# Design review: a nanobody against MntR

The target is MntR from Puniceicoccales, a member of a family of metal-responsive transcriptional regulators. The binding site is almost entirely helical, with a patch of mostly small nonpolar side chains bordered by polar and charged ones.

Target sequence: MATGNDNQTAARRHQRVRRQHSNELAQDYVEAIYDLIEAGQVARVTDLQEIFGVTHVSVVRALQRFEKRGLLDRSGDGLQLTDEGRKMAAASAVRHNLVVDFLRAIGVSETQAHADAEGLEHHISDETLAAMKRLLEAKLKIKN

Starting nanobody (VHH): EVQLVESGGGLVQAGGSLRLSCVASGIISSLDYMAWYRQPPGNERDWVATILPGGIIYADSVKGRFTVSRDNAKNTLYLQMNSLEPEDTATYYCWDFLTDIWGQGTLVTVSS

In silico complex, binder last:
């Protein structure tokens, strides 16, 4: 018979992927809100609908979830980030810049590296990111 | 071998200023991906600021009061802390993202 170990292993993989996907969405939302605020704009639900190409209901549901996680505050004029949300946005910026630097190191142009990083940064594993970090560290050591 | 060393902590009156230093050495050859964190007594480590090639991202609680700067010639990261409040009392750490190395910390005490 198929053992419970096989089923438990598959369930753990599925649960891990769901957590990774949920965290990626939170990162996307806080990053977008951060960018709007830093550009001097008031971040609103309609801005996020346009940025992500999703319905009003979908955005509101996501924002409710992220507010409960302590990432943002919807009570004022426009969306605001908590310090936890700003920390997450900063972490997203680190990931973006790291992926860009890696792609540049393997010969990708600056413009294309930024475009590719947008597609890649949410889908790379912690293992892959660690490998990118090691390569960049070796490159920086060689330059010094 | 010690790779990140924070210094400049001490006792300061509320409303005062203090400048922290984080000296990088050894395998840490770049200040491009760094962070400042702090740990208040009896609490978890809190994020203060993230350092990127394109700029600095601050926690809202310190924005406008704290400023990060770099001296690449000395391989040193600075945290200038102004308008200090008792709530800023903590051990302050620098952290290098690329190597995942933390400093040992420097204690800042802000008295009322």
């Amino acid at each position: 018979m198929a053992t419970g170990n096989d089923n438990q292993t598959a369930a753990r993989r599925h649960q891990r992927v769901r957590r990774q996907h949920s965290n990626e969405l939170a990162q996307d939302y806080v990053e977008a809100i951060y960018d709007l605020i830093e550009a001097g704009q008031v971040a609103r639900v309609t801005d996020l609908q346009e940025i992500f190409g999703v319905t009003h209901v979908s955005v509101v549901r996501a924002l409710q979830r992220f507010e409960k996680r302590g990432l943002l505050d919807r009570s004022g004029d426009g969306l605001q980030l908590t310090d936890e949300g700003r920390k997450m946005a900063a972490a997203s910026a680190v990931r973006h810049n790291l992926v860009v630097d890696f792609l540049r190191a393997i010969g990708v142009s600056e413009t294309q590296a930024h475009a590719d990083a947008e597609g890649l940064e949410h889908h790379i594993s912690d293992e892959t990111l660690a490998a990118m970090k090691r390569l960049l560290e070796a490159k920086l050591k060689i330059k010094n | 071998e010690v790779q990140l060393v924070e210094s400049g902590g001490g006792l300061v009156q509320a409303g005062g200023s203090l400048r922290l230093s984080c000296v990088a050495s050894g395998i840490i050859s770049s200040l491009d991906y760094m962070a400042w964190y702090r740990q208040p007594p009896g609490n978890e480590r809190d994020w203060v600021a993230t350092i990127l090639p394109g700029g600095i991202i601050y926690a809202d609680s310190v924005k406008g009061r704290f400023t990060v700067s770099r001296d690449n010639a000395k391989n040193t990261l600075y945290l200038q802390m102004n308008s200090l409040e008792p709530e800023d009392t903590a051990t302050y750490y620098c952290w290098d993202f690329l190597t995942d190395i933390w400093g040992q910390g420097t204690l800042v005490t802000v008295s009322s």

All structures and binding outcomes here are computed, and none is confirmed by measurement. Numbering runs sequentially along each chain and follows no antibody scheme.

At the start, the binder's CDR2 residues T50, L52 and I57 cover target Y34, A90, A93 and V94. In CDR1, Y33 hydrogen-bonds to target N97 and D101, while I27, S29 and S30 meet the target's C-terminal end. CDR3 lays F97 against target V94, L98 and K133, and the framework reaches target E38, D83, R86, K87 and A90. Each step makes one swap in the working design, meaning the best design so far.

## Step 1: Y33F

Taken on its own, Y33F in CDR1 is predicted to disfavor binding strongly. Tyrosine rests against target N97 and hydrogen-bonds to its backbone and to D101. Phenylalanine keeps the ring without the hydroxyl, and the variant cannot be placed reliably on the target. This suggests that the hydroxyl helps anchor the interface.

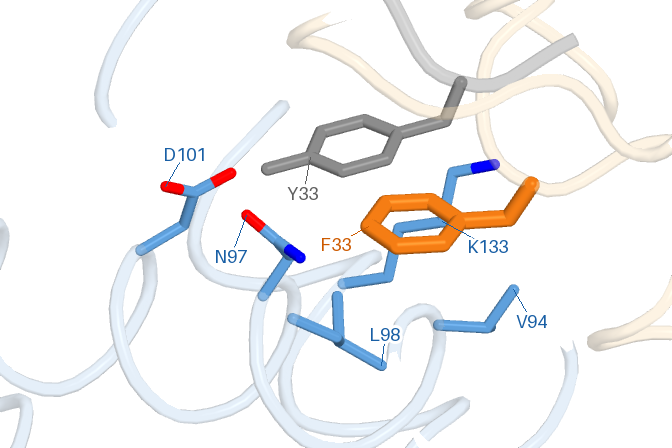
Y33F near target V94, N97, L98, D101 and K133, with the old side chain gray, the new one orange and target residues blue. The close-ups each come from a single predicted structure, whose polar contacts are dashed; the text follows the consensus of the predictions, so the two can differ.

## Step 2: T99K

Relative to the working design, T99K in CDR3 makes the nanobody a poorer predicted binder. Threonine only grazes target E137, whereas lysine lies against it, though without forming a salt bridge. Binder Y33 gains contact with target L98 and binder D96 is no longer near E137, but binder F97 loses its packing against target K133. An opposite charge nearby is apparently not enough, and T99 stays.

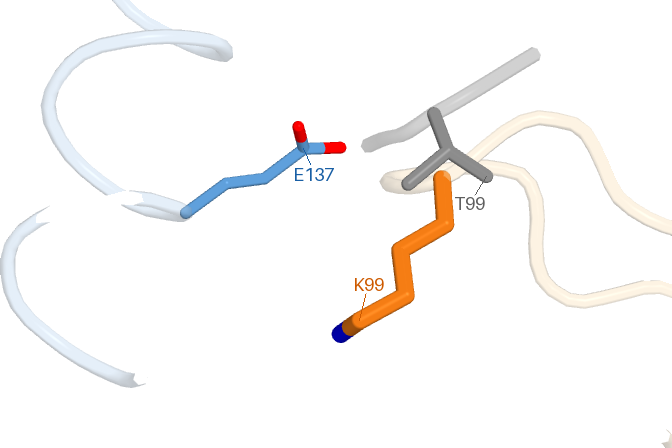
T99K beside target E137.

## Step 3: I57L

With I57L present in CDR2, the binder's hold is expected to loosen. Both isomers touch target Y34 and A90, so the local contacts do not explain the difference. Elsewhere, binder Y33 gains contacts with target L98, while hydrogen bonds disappear between binder S61 and target D83 and between binder F97 and target K133. The altered branching may shift how the binder sits.

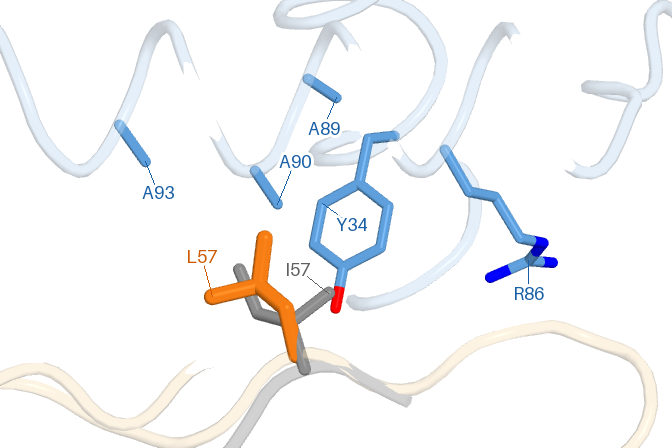
I57L among target Y34, R86, A89, A90 and A93.

## Step 4: Y33L

With Y33L in place, the binder is predicted to fall far short of the working design. Leucine only brushes target V94, N97, L98 and D101, and the tyrosine's hydrogen bonds are gone. A shorter, purely nonpolar side chain seems to lack both the reach and the chemistry for this partly polar spot.

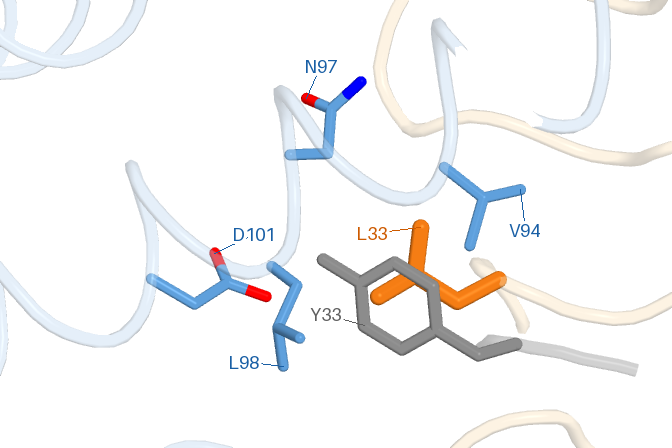
Y33L with target V94, N97, L98 and D101.

## Step 5: D100M

Grafting D100M onto the working design loosens its modelled grip. Neither side chain at this CDR3 position makes lasting contact with the target. Salt bridges appear from binder D60 to target R86 and from binder D96 to target K133, while binder W47 leaves target A90 and binder S61 loses its bond to target D83. These mixed, indirect changes offer no clear cause.

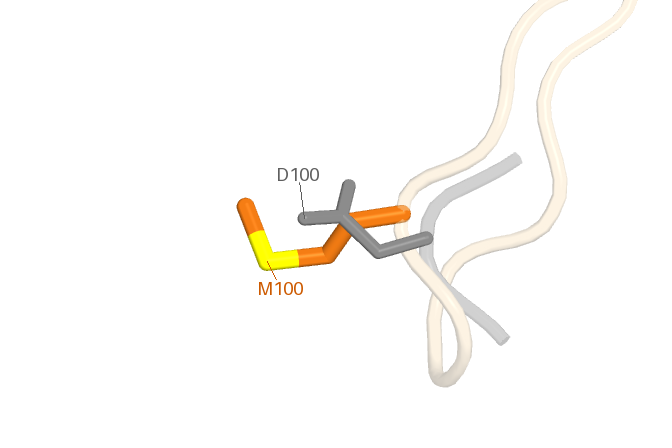
D100M, with the old binder laid onto the new pose and no target residue close enough to draw.

## Step 6: I57E

By itself, I57E is computed to disfavor binding heavily. Isoleucine sits against target Y34 and A90, but with glutamate no dependable binding arrangement emerges. The likely cost is taking a carboxylate out of water and pressing it onto a largely nonpolar surface.

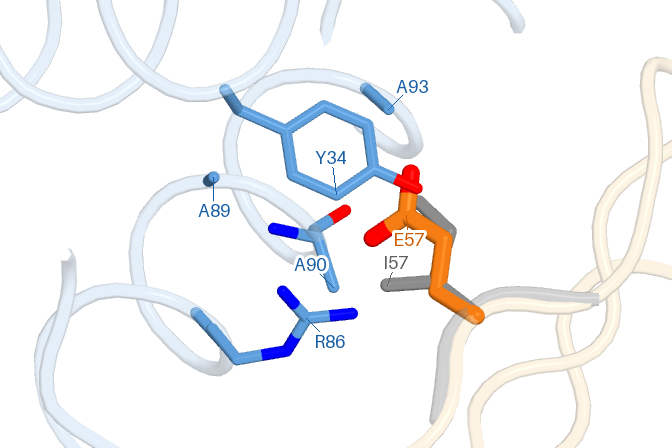
I57E laid onto the earlier design's pose, with target Y34, R86, A89, A90 and A93.

## Step 7: L52F

Compared with the working design, L52F in CDR2 gives a better predicted binder. Phenylalanine covers target A93 and V94, as leucine does. Around it, binder Y33 adds contact with target V94 and a hydrogen bond to the target L98 backbone, and binder P53 meets target N97. A broad ring plausibly fits these small side chains better and settles its neighbors. L52F is carried forward.

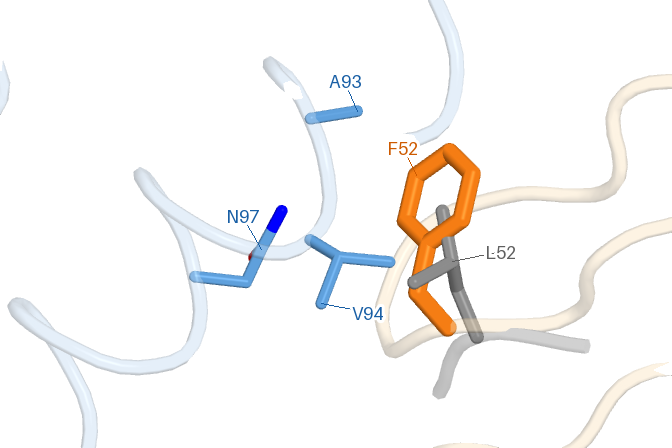
L52F with target A93, V94 and N97.

## Step 8: P53Y

Once P53Y is present, the binder's hold is expected to loosen sharply. Proline, next to F52 in CDR2, leans on target N97, whereas the tyrosine variant has no trustworthy placement. The larger ring may not fit, or the loop may need proline's backbone restraint. P53 stays.

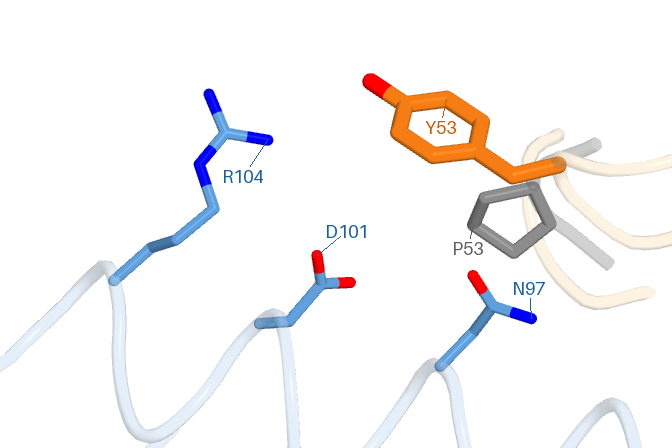
P53Y near target N97, D101 and R104.

## Step 9: Y33L

With Y33L alongside F52, the binder is predicted to underperform the working design by a wide margin. Tyrosine now touches target V94 and N97 and hydrogen-bonds to D101 and the backbones of N97 and L98. The leucine variant finds no convincing position on the target, so F52 does not seem to compensate for losing that network.

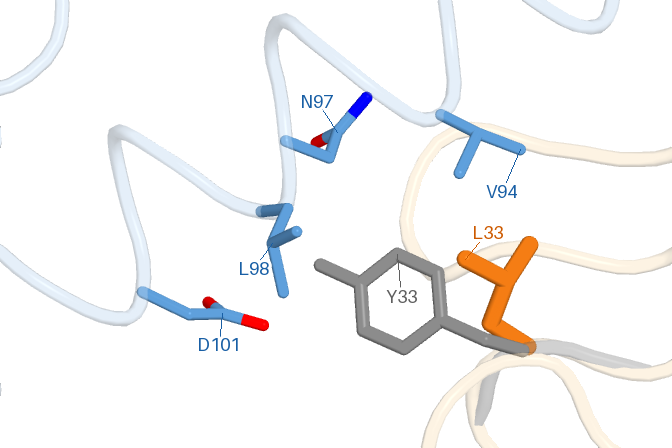
Y33L laid onto the earlier design's pose, with target V94, N97, L98 and D101.

## Step 10: I57L

Adding I57L to the working design, which now carries F52, greatly weakens its predicted grip. Isoleucine contacts target Y34, R86, A89 and A90. Leucine keeps all but R86, and binder P53 parts from target N97. Since leucine fares worse with either residue at binder position 52, isoleucine's shape probably matters as well as its hydrophobicity.

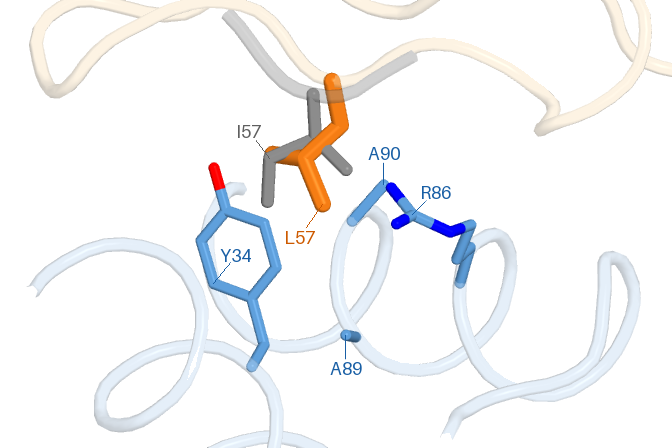
I57L with target Y34, R86, A89 and A90.

## Step 11: L31I

Taken alone, L31I in CDR1 is predicted to be about neutral for binding. Neither isomer engages the target consistently. Binder Y37 picks up target K87, while binder P53 and T99 lose touch with target N97 and E137, respectively, to little apparent effect. The swap is not kept.

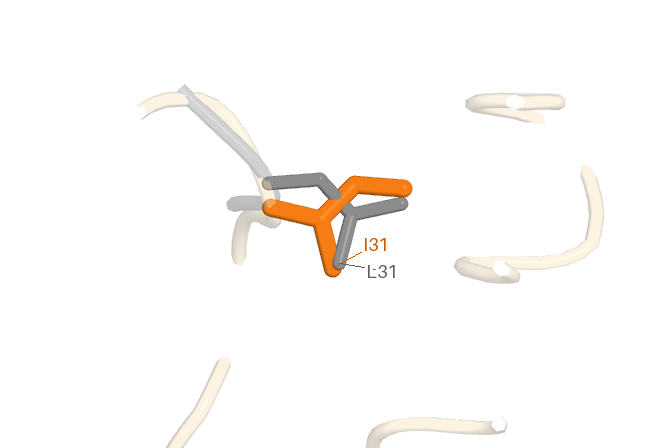
L31I, with the old binder laid onto the new pose and no target residue within drawing range.

## Step 12: D100E

Relative to the working design, D100E in CDR3 makes the nanobody a better predicted binder. Aspartate has no stable partner on the target, whereas glutamate forms a salt bridge with target K133. The extra methylene probably brings the same charge within reach, outweighing the loss of binder F97's packing against that lysine. D100E joins L52F in the working design.

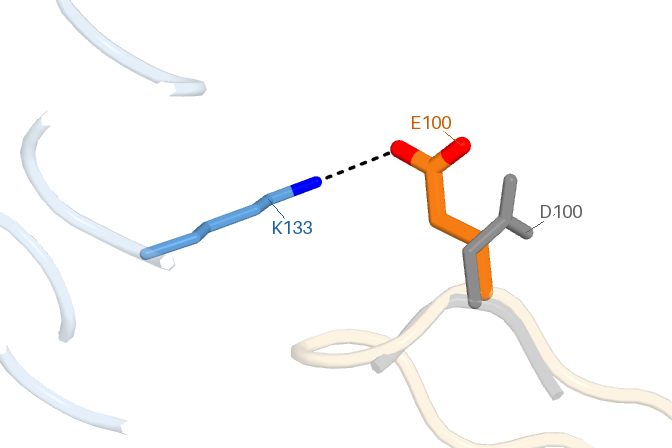
D100E beside target K133.

## Step 13: L31I

With L31I present alongside F52 and E100, the binder's hold is expected to stay about the same. Position 31 again has no persistent target contact, and binder Y37 again gains target K87 as binder P53 loses target N97. Branching seems to matter little here, and L31 is retained.

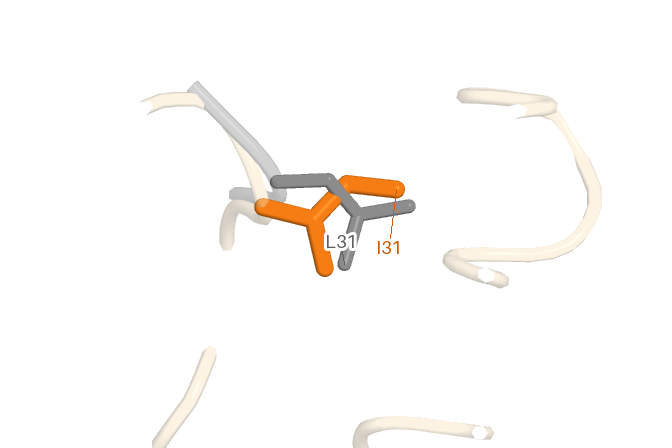
L31I, with no target residue near enough to be shown.

## Step 14: T99D

With T99D in place, the binder is predicted to underperform the working design. Threonine now rests against target E137, while aspartate only skims target K133 and R134. Binder F97 and L98 gain contacts with target A91 and L129, but the salt bridge from binder E100 to target K133 is lost. Repulsion from target E137 may displace CDR3, although lysine's earlier result suggests that charge is not the whole story.

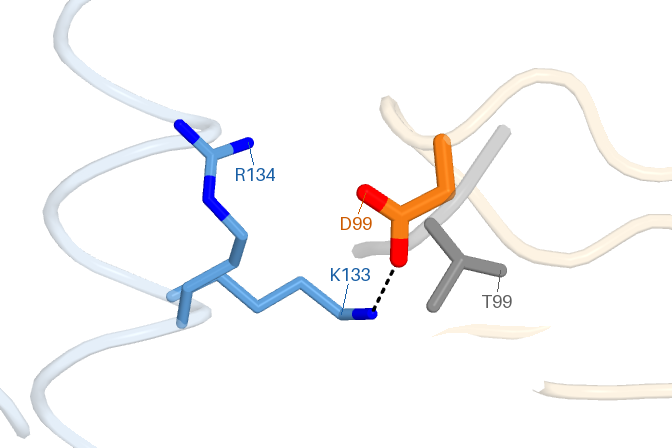
T99D near target K133 and R134, with the old binder laid onto the new pose.

## Step 15: L98I

Grafting L98I onto the working design leaves its computed grip essentially unchanged. In CDR3, the leucine lies against target K133, and the isoleucine instead meets the target's own L98. One packing contact appears to replace another of similar worth, and the swap is not adopted.

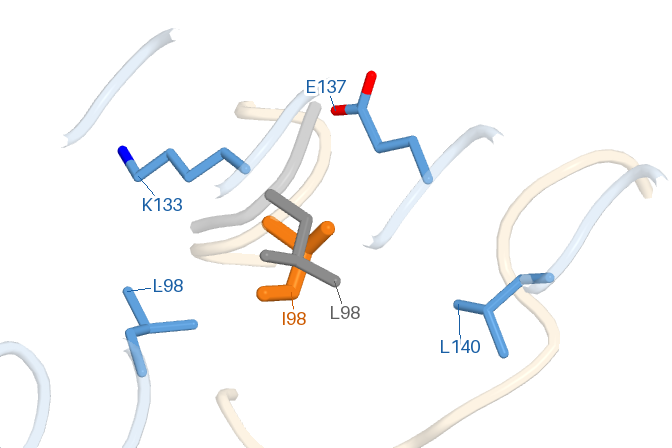
Binder swap L98I with target L98, K133, E137 and L140.

## Step 16: Y33N

On its own, Y33N is predicted to disfavor binding. Tyrosine lies against target V94, N97 and L98 and hydrogen-bonds to the target backbone and D101. Asparagine keeps only the V94 contact, and binder Y58 loses its backbone hydrogen bond to target R86. Though polar, asparagine is probably too short to reach the tyrosine's partners.

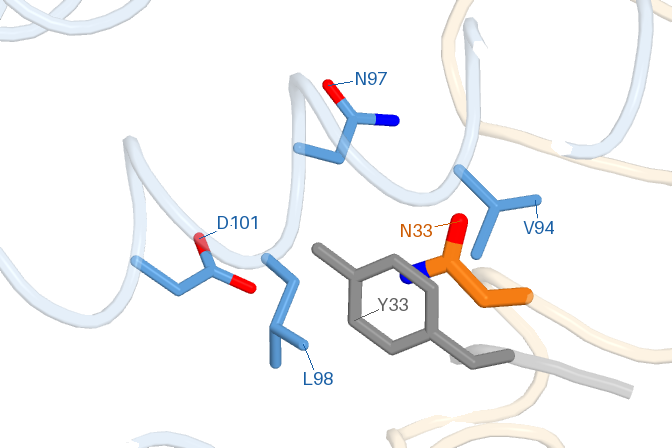
Y33N with target V94, N97, L98 and D101.

## Step 17: Y33R

Against the working design, Y33R gives a far poorer predicted binder. Arginine touches target V94 and forms a salt bridge with D101, and binder F97 regains its packing against target K133. However, the packing and backbone hydrogen bonds at target N97 and L98 vanish. Charge pairing apparently cannot replace a rigid ring tipped with a hydroxyl.

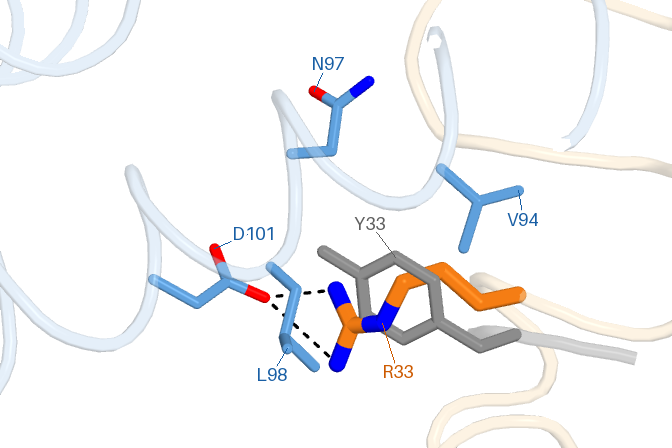
Y33R with target V94, N97, L98 and D101.

## The final design: L52F and D100E

The best design overall carries L52F and D100E. It is predicted to bind far better than the start, and its interface is modelled with confidence.

Final sequence: EVQLVESGGGLVQAGGSLRLSCVASGIISSLDYMAWYRQPPGNERDWVATIFPGGIIYADSVKGRFTVSRDNAKNTLYLQMNSLEPEDTATYYCWDFLTEIWGQGTLVTVSS

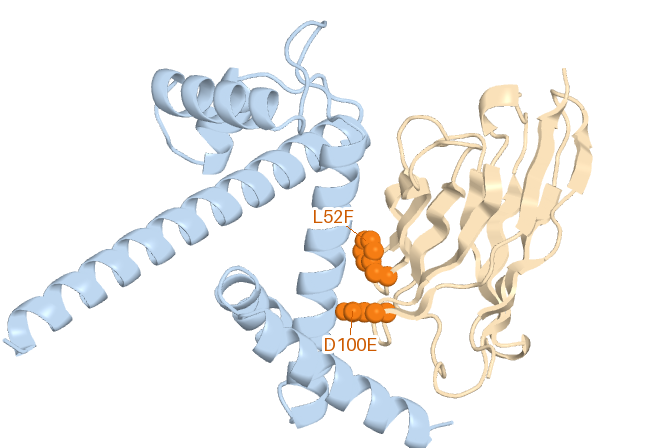
The final complex, with the target pale blue, the binder pale orange and the L52F and D100E side chains as orange spheres.

## What MntR wants from a binder

The predictions favor tyrosine at binder position 33, where it combines packing with hydrogen bonds to target D101 and the backbone of N97 and L98. Over the target's nonpolar patch, they favor a closely fitted CDR2: phenylalanine at 52 on target A93 and V94, proline at 53 beside target N97, and isoleucine at 57 on target Y34, A89 and A90. In CDR3, they prefer neutral threonine at 99 and glutamate at 100, an acid long enough to reach target K133.

Binder F97, the CDR1 contacts with the target's C-terminal end, and framework residues W47, D60 and K63 also belong to the modelled interface, but their preferences are untested. Leucine and isoleucine look interchangeable at binder positions 31 and 98.

The predictions argue against phenylalanine, leucine, asparagine or arginine at binder position 33, tyrosine at 53, and glutamate or even leucine at 57. They also disfavor lysine or aspartate at 99 and methionine at 100.